# Side-chain replacements in a minibinder against endoribonuclease YbeY

The target, YbeY from Candidatus Uhrbacteria: MIVFEVNFGTLKGGQRVPRRRIAAVFGATSRILKLSGRRSVSVAFVNTPAMRQLNEAYHGERGVTDVLAFPSDALSGRDGYLGEIVLHYSRAKQQAQARGVSVRRELDLLLVHGLLHLLGYDHDTDTKRARMFRLQDRILNL

The starting binder, 72 residues long: MTQEEIEKEMKGIEIMLILLVERLKSTGEPLEEKINSLIEELKELMKMIPEDTKSVKIAKRVIKAVEEEMAQ

Predicted structure:
Amino acid sequence: MIVFEVNFGTLKGGQRVPRRRIAAVFGATSRILKLSGRRSVSVAFVNTPAMRQLNEAYHGERGVTDVLAFPSDALSGRDGYLGEIVLHYSRAKQQAQARGVSVRRELDLLLVHGLLHLLGYDHDTDTKRARMFRLQDRILNL
Amino acid sequence: MTQEEIEKEMKGIEIMLILLVERLKSTGEPLEEKINSLIEELKELMKMIPEDTKSVKIAKRVIKAVEEEMAQ
């Protein structure tokens, strides 16, 4: 079971992903991966200055991205705490437009993508990328 | 604690600080004491590793940014 806390920052009503949608995406992920035990995640939507600061400090890239994932480590985490998924709504909207999908669909993808990173999945090889993409597709079609 | 372990703990605190400041500014939740306590904890960890390390330079930059956001 994956529990979560979400901070929408300065987002207004129509920009906020419904909590039940986040729960459904995380629930589908837990079910498909057959995760046991209780896990927890922090989800945060941040403004441009905060995203730039995080991206530049910890990923070595300038500017703003749509999602960052910060896995917990033993010294900073609680038992079962996976870490943080940090999203930037305006950048996600731009990516959705570029891909020809709705913002809601793009946010679902980013939530799954971030969660898979917290669970130890990566995409640094073509094989791992294909595996991660197949998992994301299965999760989002439930 | 090894230097690697200290650096990992510092990174966790720094991320938490950035997210807590964003939460303070977006919701008005009274988080100032928690933020200040984490800054002090980060400063104590910084004393445990060489001052010229990348991790200390990043921590100083995060503290400065957080303090500037708190002053707005």

The site on the target included a helical face made of P49, A50, Q53, L54, E56, A57 and Y58. It extended to strand residues E5, N7, F70, E84 and V86, and to loop residues G9, N47, G60, R62 and D73.

All structures and outcomes here were computed by structure prediction, and none was tested experimentally. Each mutant was built from, and compared with, the best design up to that point, called the reference. Replacements always refer to the binder.

## 1. A65Y

With A65Y in place, the binder's hold on the target was predicted to tighten. The starting design could not be placed reliably on the target, whereas the new tyrosine in helix 3 lay against target P49 and Q53. A broad ring can cover a proline and the aliphatic part of a glutamine in a way that a methyl group cannot, which probably gave the binder an anchor. This mutant became the reference.

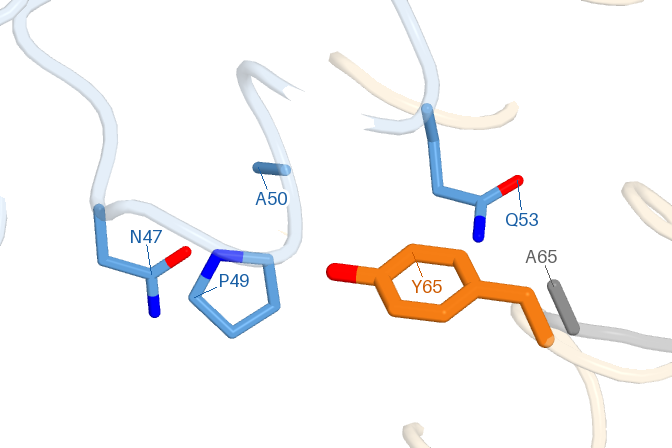
A65Y beside target N47, P49, A50 and Q53, with the old side chain in gray, the new one in orange and target residues in blue. These views use one predicted model apiece and draw its polar contacts as dashes; the text counts only contacts that most of the models share.

## 2. I18V

In the model, I18V left the binder better at binding the target. In helix 1, isoleucine had touched target A50, Q53 and L54, and valine kept A50 and L54. Elsewhere, binder E14 gained a hydrogen bond to target Y58, and binder E22 bonded to target N47, including its backbone. Binder I58 lost target A57, and binder R61 lost its salt bridge to target E56. Removing one carbon may have let helix 1 settle more comfortably. I18V was carried forward.

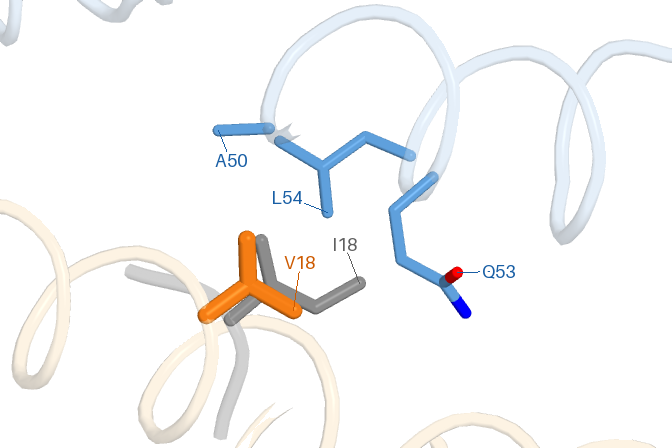
I18V with target A50, Q53 and L54.

## 3. E22R

The binder bearing E22R was predicted to fall far short of the reference. The glutamate in helix 1 had rested against target V46 and N47 and hydrogen-bonded to N47. With arginine, the binder had no dependable placement. A carboxylate accepts hydrogen bonds, while arginine is a longer, positive donor, so it was probably a poor partner for this patch.

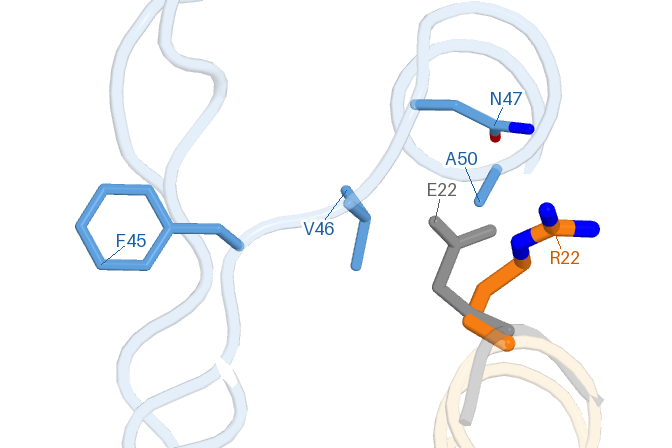
E22R near target F45, V46, N47 and A50.

## 4. I58W

The modelled interaction of the I58W mutant lost strength against the reference. The isoleucine in helix 3 had leaned on target Y58. Tryptophan met target E56 and A57 instead, and binder E22 lost its bond to the target N47 backbone. The bulky indole may have nudged the binder out of position.

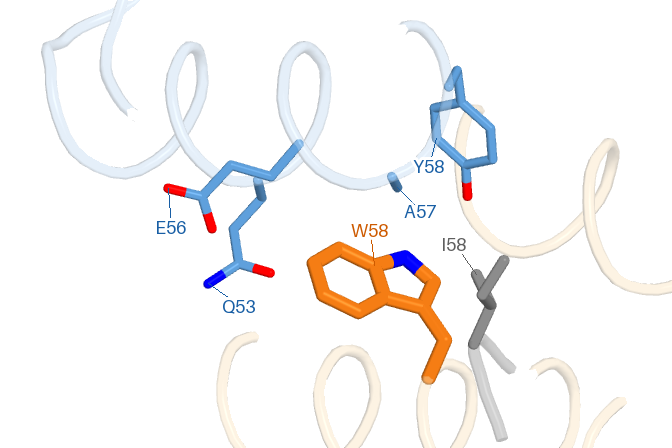
I58W alongside target Q53, E56, A57 and Y58.

## 5. Y65H

Given Y65H, the binder's grip was expected to stay about the same. Tyrosine had covered target P49 and Q53 and hydrogen-bonded to the target A50 backbone. Histidine lay against P49 and A50 without that bond. Binder E22 picked up target A50, binder V62 met target Q53, and binder E69 bonded to target N47, while binder R23 left target N7. A smaller ring seemed adequate, perhaps helped by these adjustments. The reference kept tyrosine.

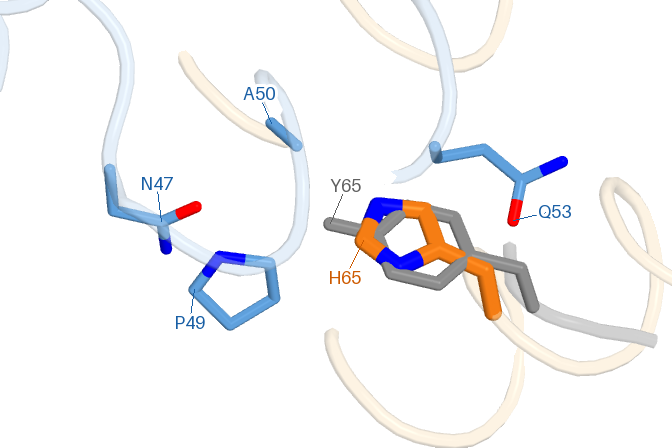
Y65H with target N47, P49, A50 and Q53.

## 6. S26L

In the prediction, S26L made the binder far worse at binding. The serine in helix 1 had sat against target G9, and with leucine no reliable pose emerged. Because glycine has no side chain, a neighbor can come very close to its backbone, and leucine probably needed more room than this spot offered.

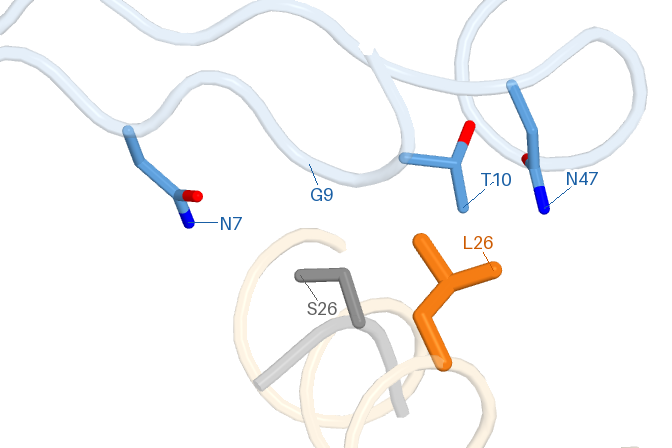
S26L near target N7, G9, T10 and N47.

## 7. Y65Q

The binder carrying Y65Q was computed to underperform the reference by a wide margin. Tyrosine's contacts with target P49, Q53 and the A50 backbone gave way to an uncertain placement of the whole binder. Glutamine can form hydrogen bonds but is flexible and has no ring. Set beside histidine, this suggested that a flat, rigid surface mattered more here than hydrogen bonding.

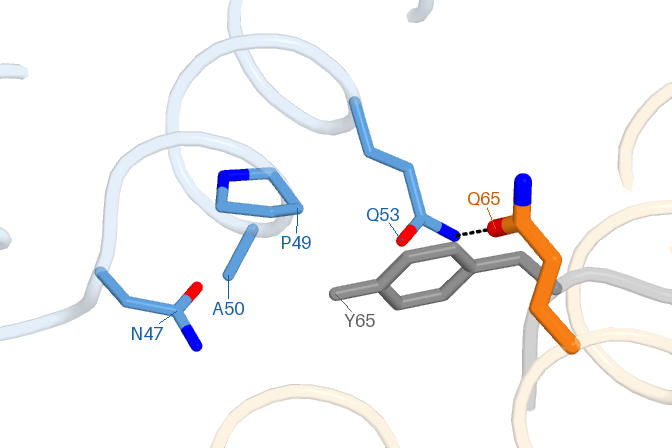
Y65Q beside target N47, P49, A50 and Q53.

## 8. Q3R/Y65A

The predicted interaction of the Q3R/Y65A mutant was far weaker than that of the reference. Binder Q3, early in helix 1, had made no lasting contact with the target, while Y65 had covered target P49 and Q53. The mutant could not be positioned with confidence. Losing the ring was the likelier cause, although this pair did not separate the two replacements.

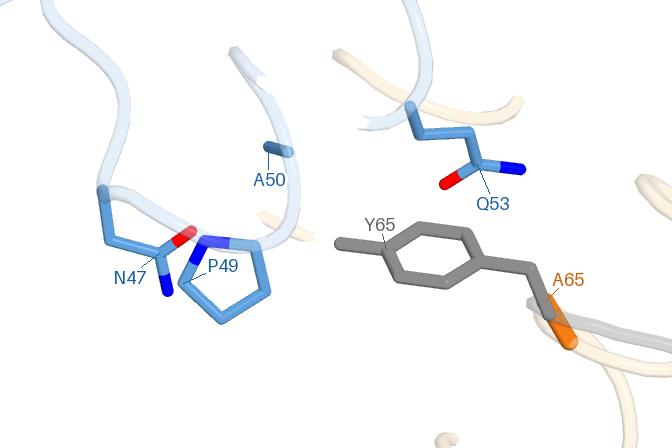
The Y65A replacement with target N47, P49, A50 and Q53.

## 9. K11F/E14F

With K11F/E14F present, the hold was predicted to loosen sharply. Both helix 1 residues had engaged target Y58, K11 by lying against it and E14 through a hydrogen bond. With two phenylalanines, the model found no convincing pose. The rigid rings may have crowded the tyrosine, and neither could supply a side-chain hydrogen bond, but their separate effects remained unknown.

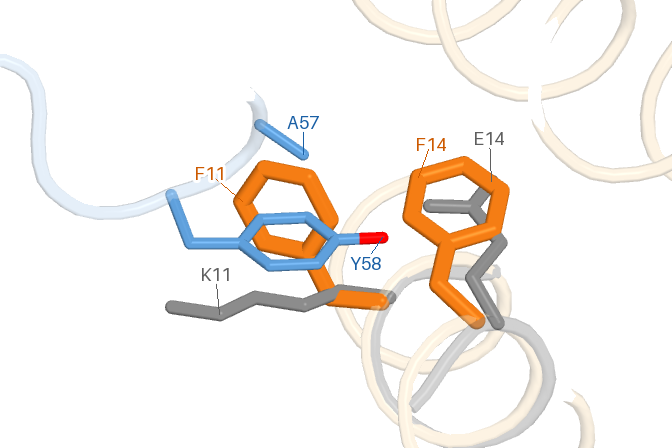
K11F/E14F laid onto the earlier design's pose, with target A57 and Y58.

## 10. R23E/Y65A

In this model, R23E/Y65A left the binder much poorer at binding. R23 in helix 1 had touched target N7, and Y65 had rested on target P49 and Q53. The mutant had no trustworthy placement. Since the ring was removed at the same time, the result said little about the charge reversal at position 23.

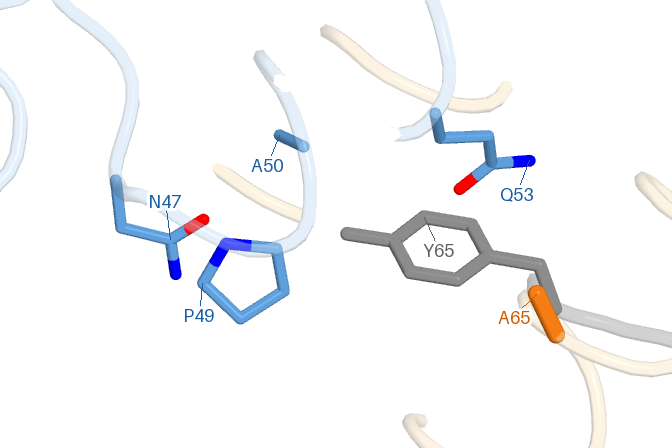
The Y65A replacement near target N47, P49, A50 and Q53.

## 11. V62T

The binder bearing V62T was predicted to outperform the reference. Valine in helix 3 had only grazed target Q53 and Y58, whereas threonine hydrogen-bonded to Q53. Binder I58 also regained target A57, though binder E22 lost its bond to the target N47 backbone. Threonine has nearly the shape of valine, so it probably supplied a polar partner for the glutamine without needing extra space. This mutant became the reference.

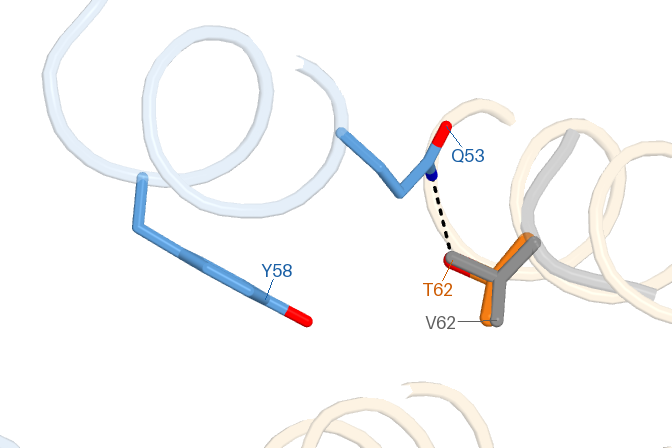
V62T with target Q53 and Y58.

## 12. S26V

The computed interaction of the S26V mutant lost a great deal of strength. Serine had touched target G9, and valine touched both G9 and T10, so more contact did not mean a better design. Like leucine, valine is larger than serine and lacks its hydroxyl. Together, the two results suggested that this loop suited a small, polar neighbor.

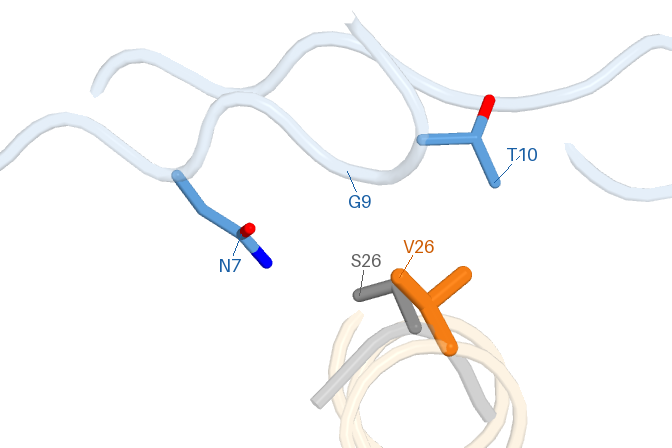
S26V beside target N7, G9 and T10.

## 13. G12K/E14M

Once G12K/E14M was introduced, the binder's hold was expected to tighten. In helix 1, G12 had made no steady contact, and lysine formed a salt bridge with target D73. Position 14 traded glutamate's hydrogen bond to target Y58 for a methionine resting on target A57. Binder V18, L19 and E22 gained contact with target Q53, L54 and A50, respectively. Binder E22 left target V46, and binder I58 left target A57 and Y58.

Both the charge pair and the nonpolar contact were plausible contributors, and lysine also favors a helix more than glycine does. Neither replacement was tried alone, so both entered the reference without individual credit.

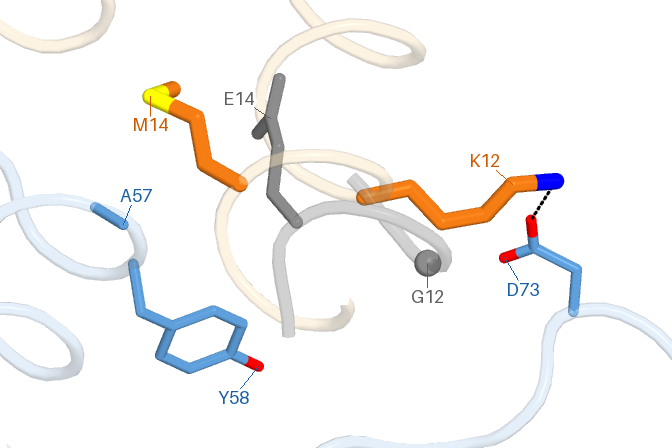
G12K/E14M with target A57, Y58 and D73.

## 14. L19I

As modelled, L19I left the binder worse at binding. The leucine in helix 1 had spanned target L54 and E84, but isoleucine reached only E84. These isomers differ in where they branch, and branching nearer the backbone apparently cost the hydrophobic contact with L54.

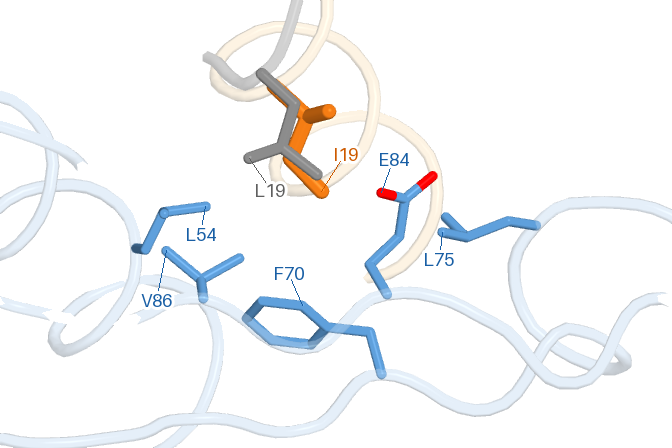
L19I among target L54, F70, L75, E84 and V86.

## 15. M14I

The binder carrying M14I was predicted to underperform the reference. Methionine had lain against target A57, which isoleucine scarcely reached. Binder I15 also lost target Y58, and binder Y65 lost its packing against target A50. The long, flexible methionine probably fitted where a shorter, branched chain could not, so hydrophobicity alone seemed insufficient.

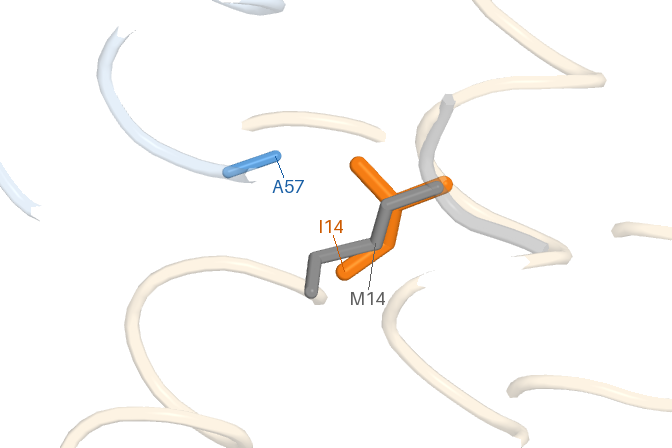
M14I next to target A57.

## 16. E22K/K54F

The modelled interaction of the E22K/K54F mutant was much weaker than that of the reference. Lysine at position 22 still touched target A50, as glutamate had. In helix 3, K54 had hydrogen-bonded to the backbone of target G60, which phenylalanine could only lie against. Binder Y65 also lost both its packing and its hydrogen bond with target A50. Either the charge reversal or the missing lysine donor could have contributed.

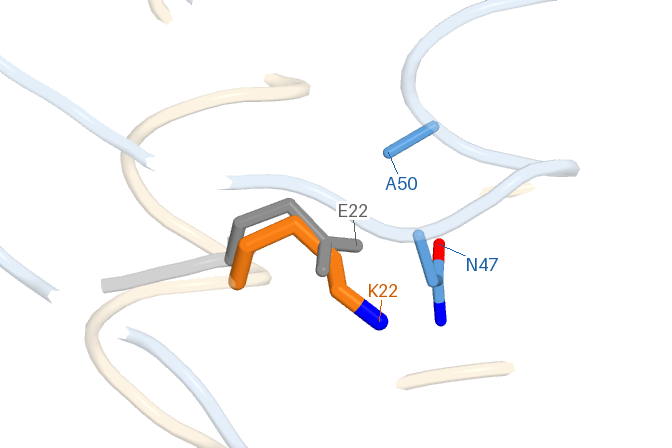
The E22K replacement with target N47 and A50.

## 17. E22K

With E22K alone, the hold was predicted to loosen greatly. Glutamate had touched target A50, but lysine made no lasting contact, and binder Y65 lost its bond to the A50 backbone. This replacement was therefore sufficient for a large loss, leaving the effect of K54F unresolved. As with arginine, a long, positive side chain seemed unsuited to this spot, although the glutamate had no salt bridge that would explain the preference.

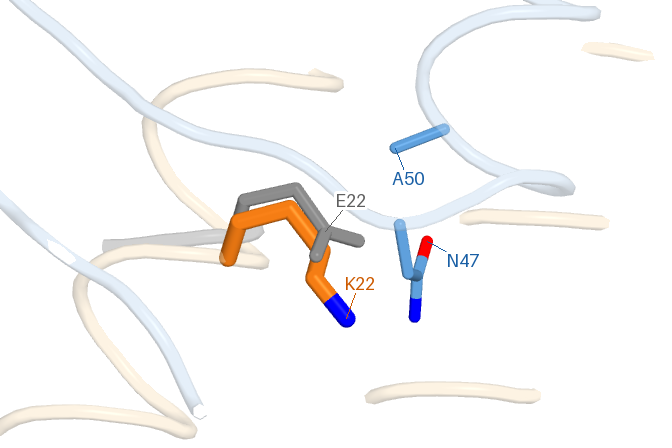
E22K near target N47 and A50.

## 18. A59G

In the model, A59G made the binder worse at binding. Neither alanine nor glycine at this helix 3 position had a steady target contact, so the contacts did not explain the result. Glycine's flexibility may have destabilized the helix that presented T62 and Y65.

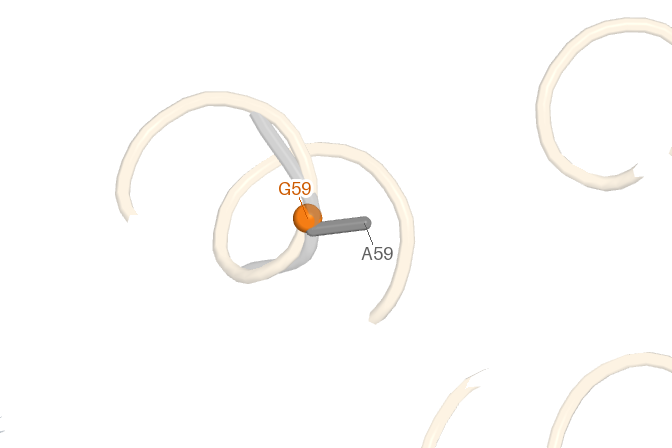
A59G, with no target residue close enough to be drawn.

## 19. Y65A

The binder bearing Y65A was predicted to perform far below the reference. Tyrosine had covered target P49, A50 and Q53 and bonded to the A50 backbone, while alanine merely brushed Q53. Made alone, this reversion showed that the other accumulated replacements could not make up for the ring. It also supported Y65A as a cause of the losses in mutants 8 and 10.

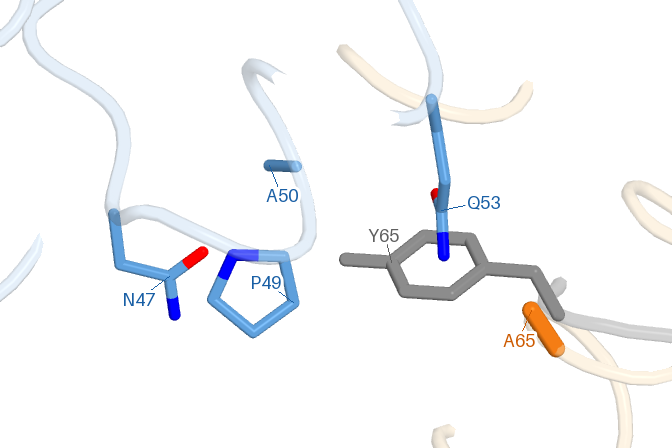
Y65A with target N47, P49, A50 and Q53.

## The resulting design

The best design was mutant 13, carrying G12K/E14M/I18V/V62T/A65Y. It had a confidently modelled interface and was predicted to bind far better than the starting design.

Its sequence: MTQEEIEKEMKKIMIMLVLLVERLKSTGEPLEEKINSLIEELKELMKMIPEDTKSVKIAKRTIKYVEEEMAQ

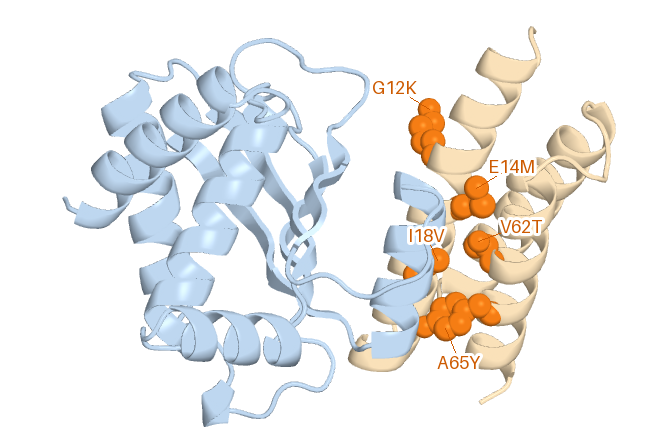
The whole final complex, with the target in pale blue, the binder in pale orange and side chains that differ from the start as orange spheres.

## What the predictions favored for this target

In helix 3, the predictions favored an aromatic ring at binder position 65, over target P49, A50 and Q53. Tyrosine and histidine performed similarly, whereas glutamine and alanine did far worse. Nearby, threonine was preferred to valine at position 62, where it offered target Q53 a hydroxyl when introduced, although that bond was not among the final design's contacts.

In helix 1, they favored nonpolar side chains of particular shapes: M14 against target A57, the compact V18 against target A50, Q53 and L54, and L19 reaching target L54 and E84. Binder I15, which was never varied, extended this surface to target Y58 and F70. Glutamate was preferred at position 22, beside target A50, and serine at position 26, where it lay against target G9 and bonded to target N7.

Polar contacts completed the final interface. Binder K12, R23 and R61 formed salt bridges with target D73, E5 and E56, respectively, though R61 also lay near the like-charged target R62. Binder K11 and K54 hydrogen-bonded to the backbones of target Y58 and G60. None of these positions was changed alone, so their individual worth remained uncertain.

The predictions argued most strongly against removing the ring at binder position 65, putting a positive residue at 22, placing a larger nonpolar residue at 26, or installing phenylalanines at 11 and 14 together. They also disfavored isoleucine at 14 or 19, tryptophan at 58 and glycine at 59.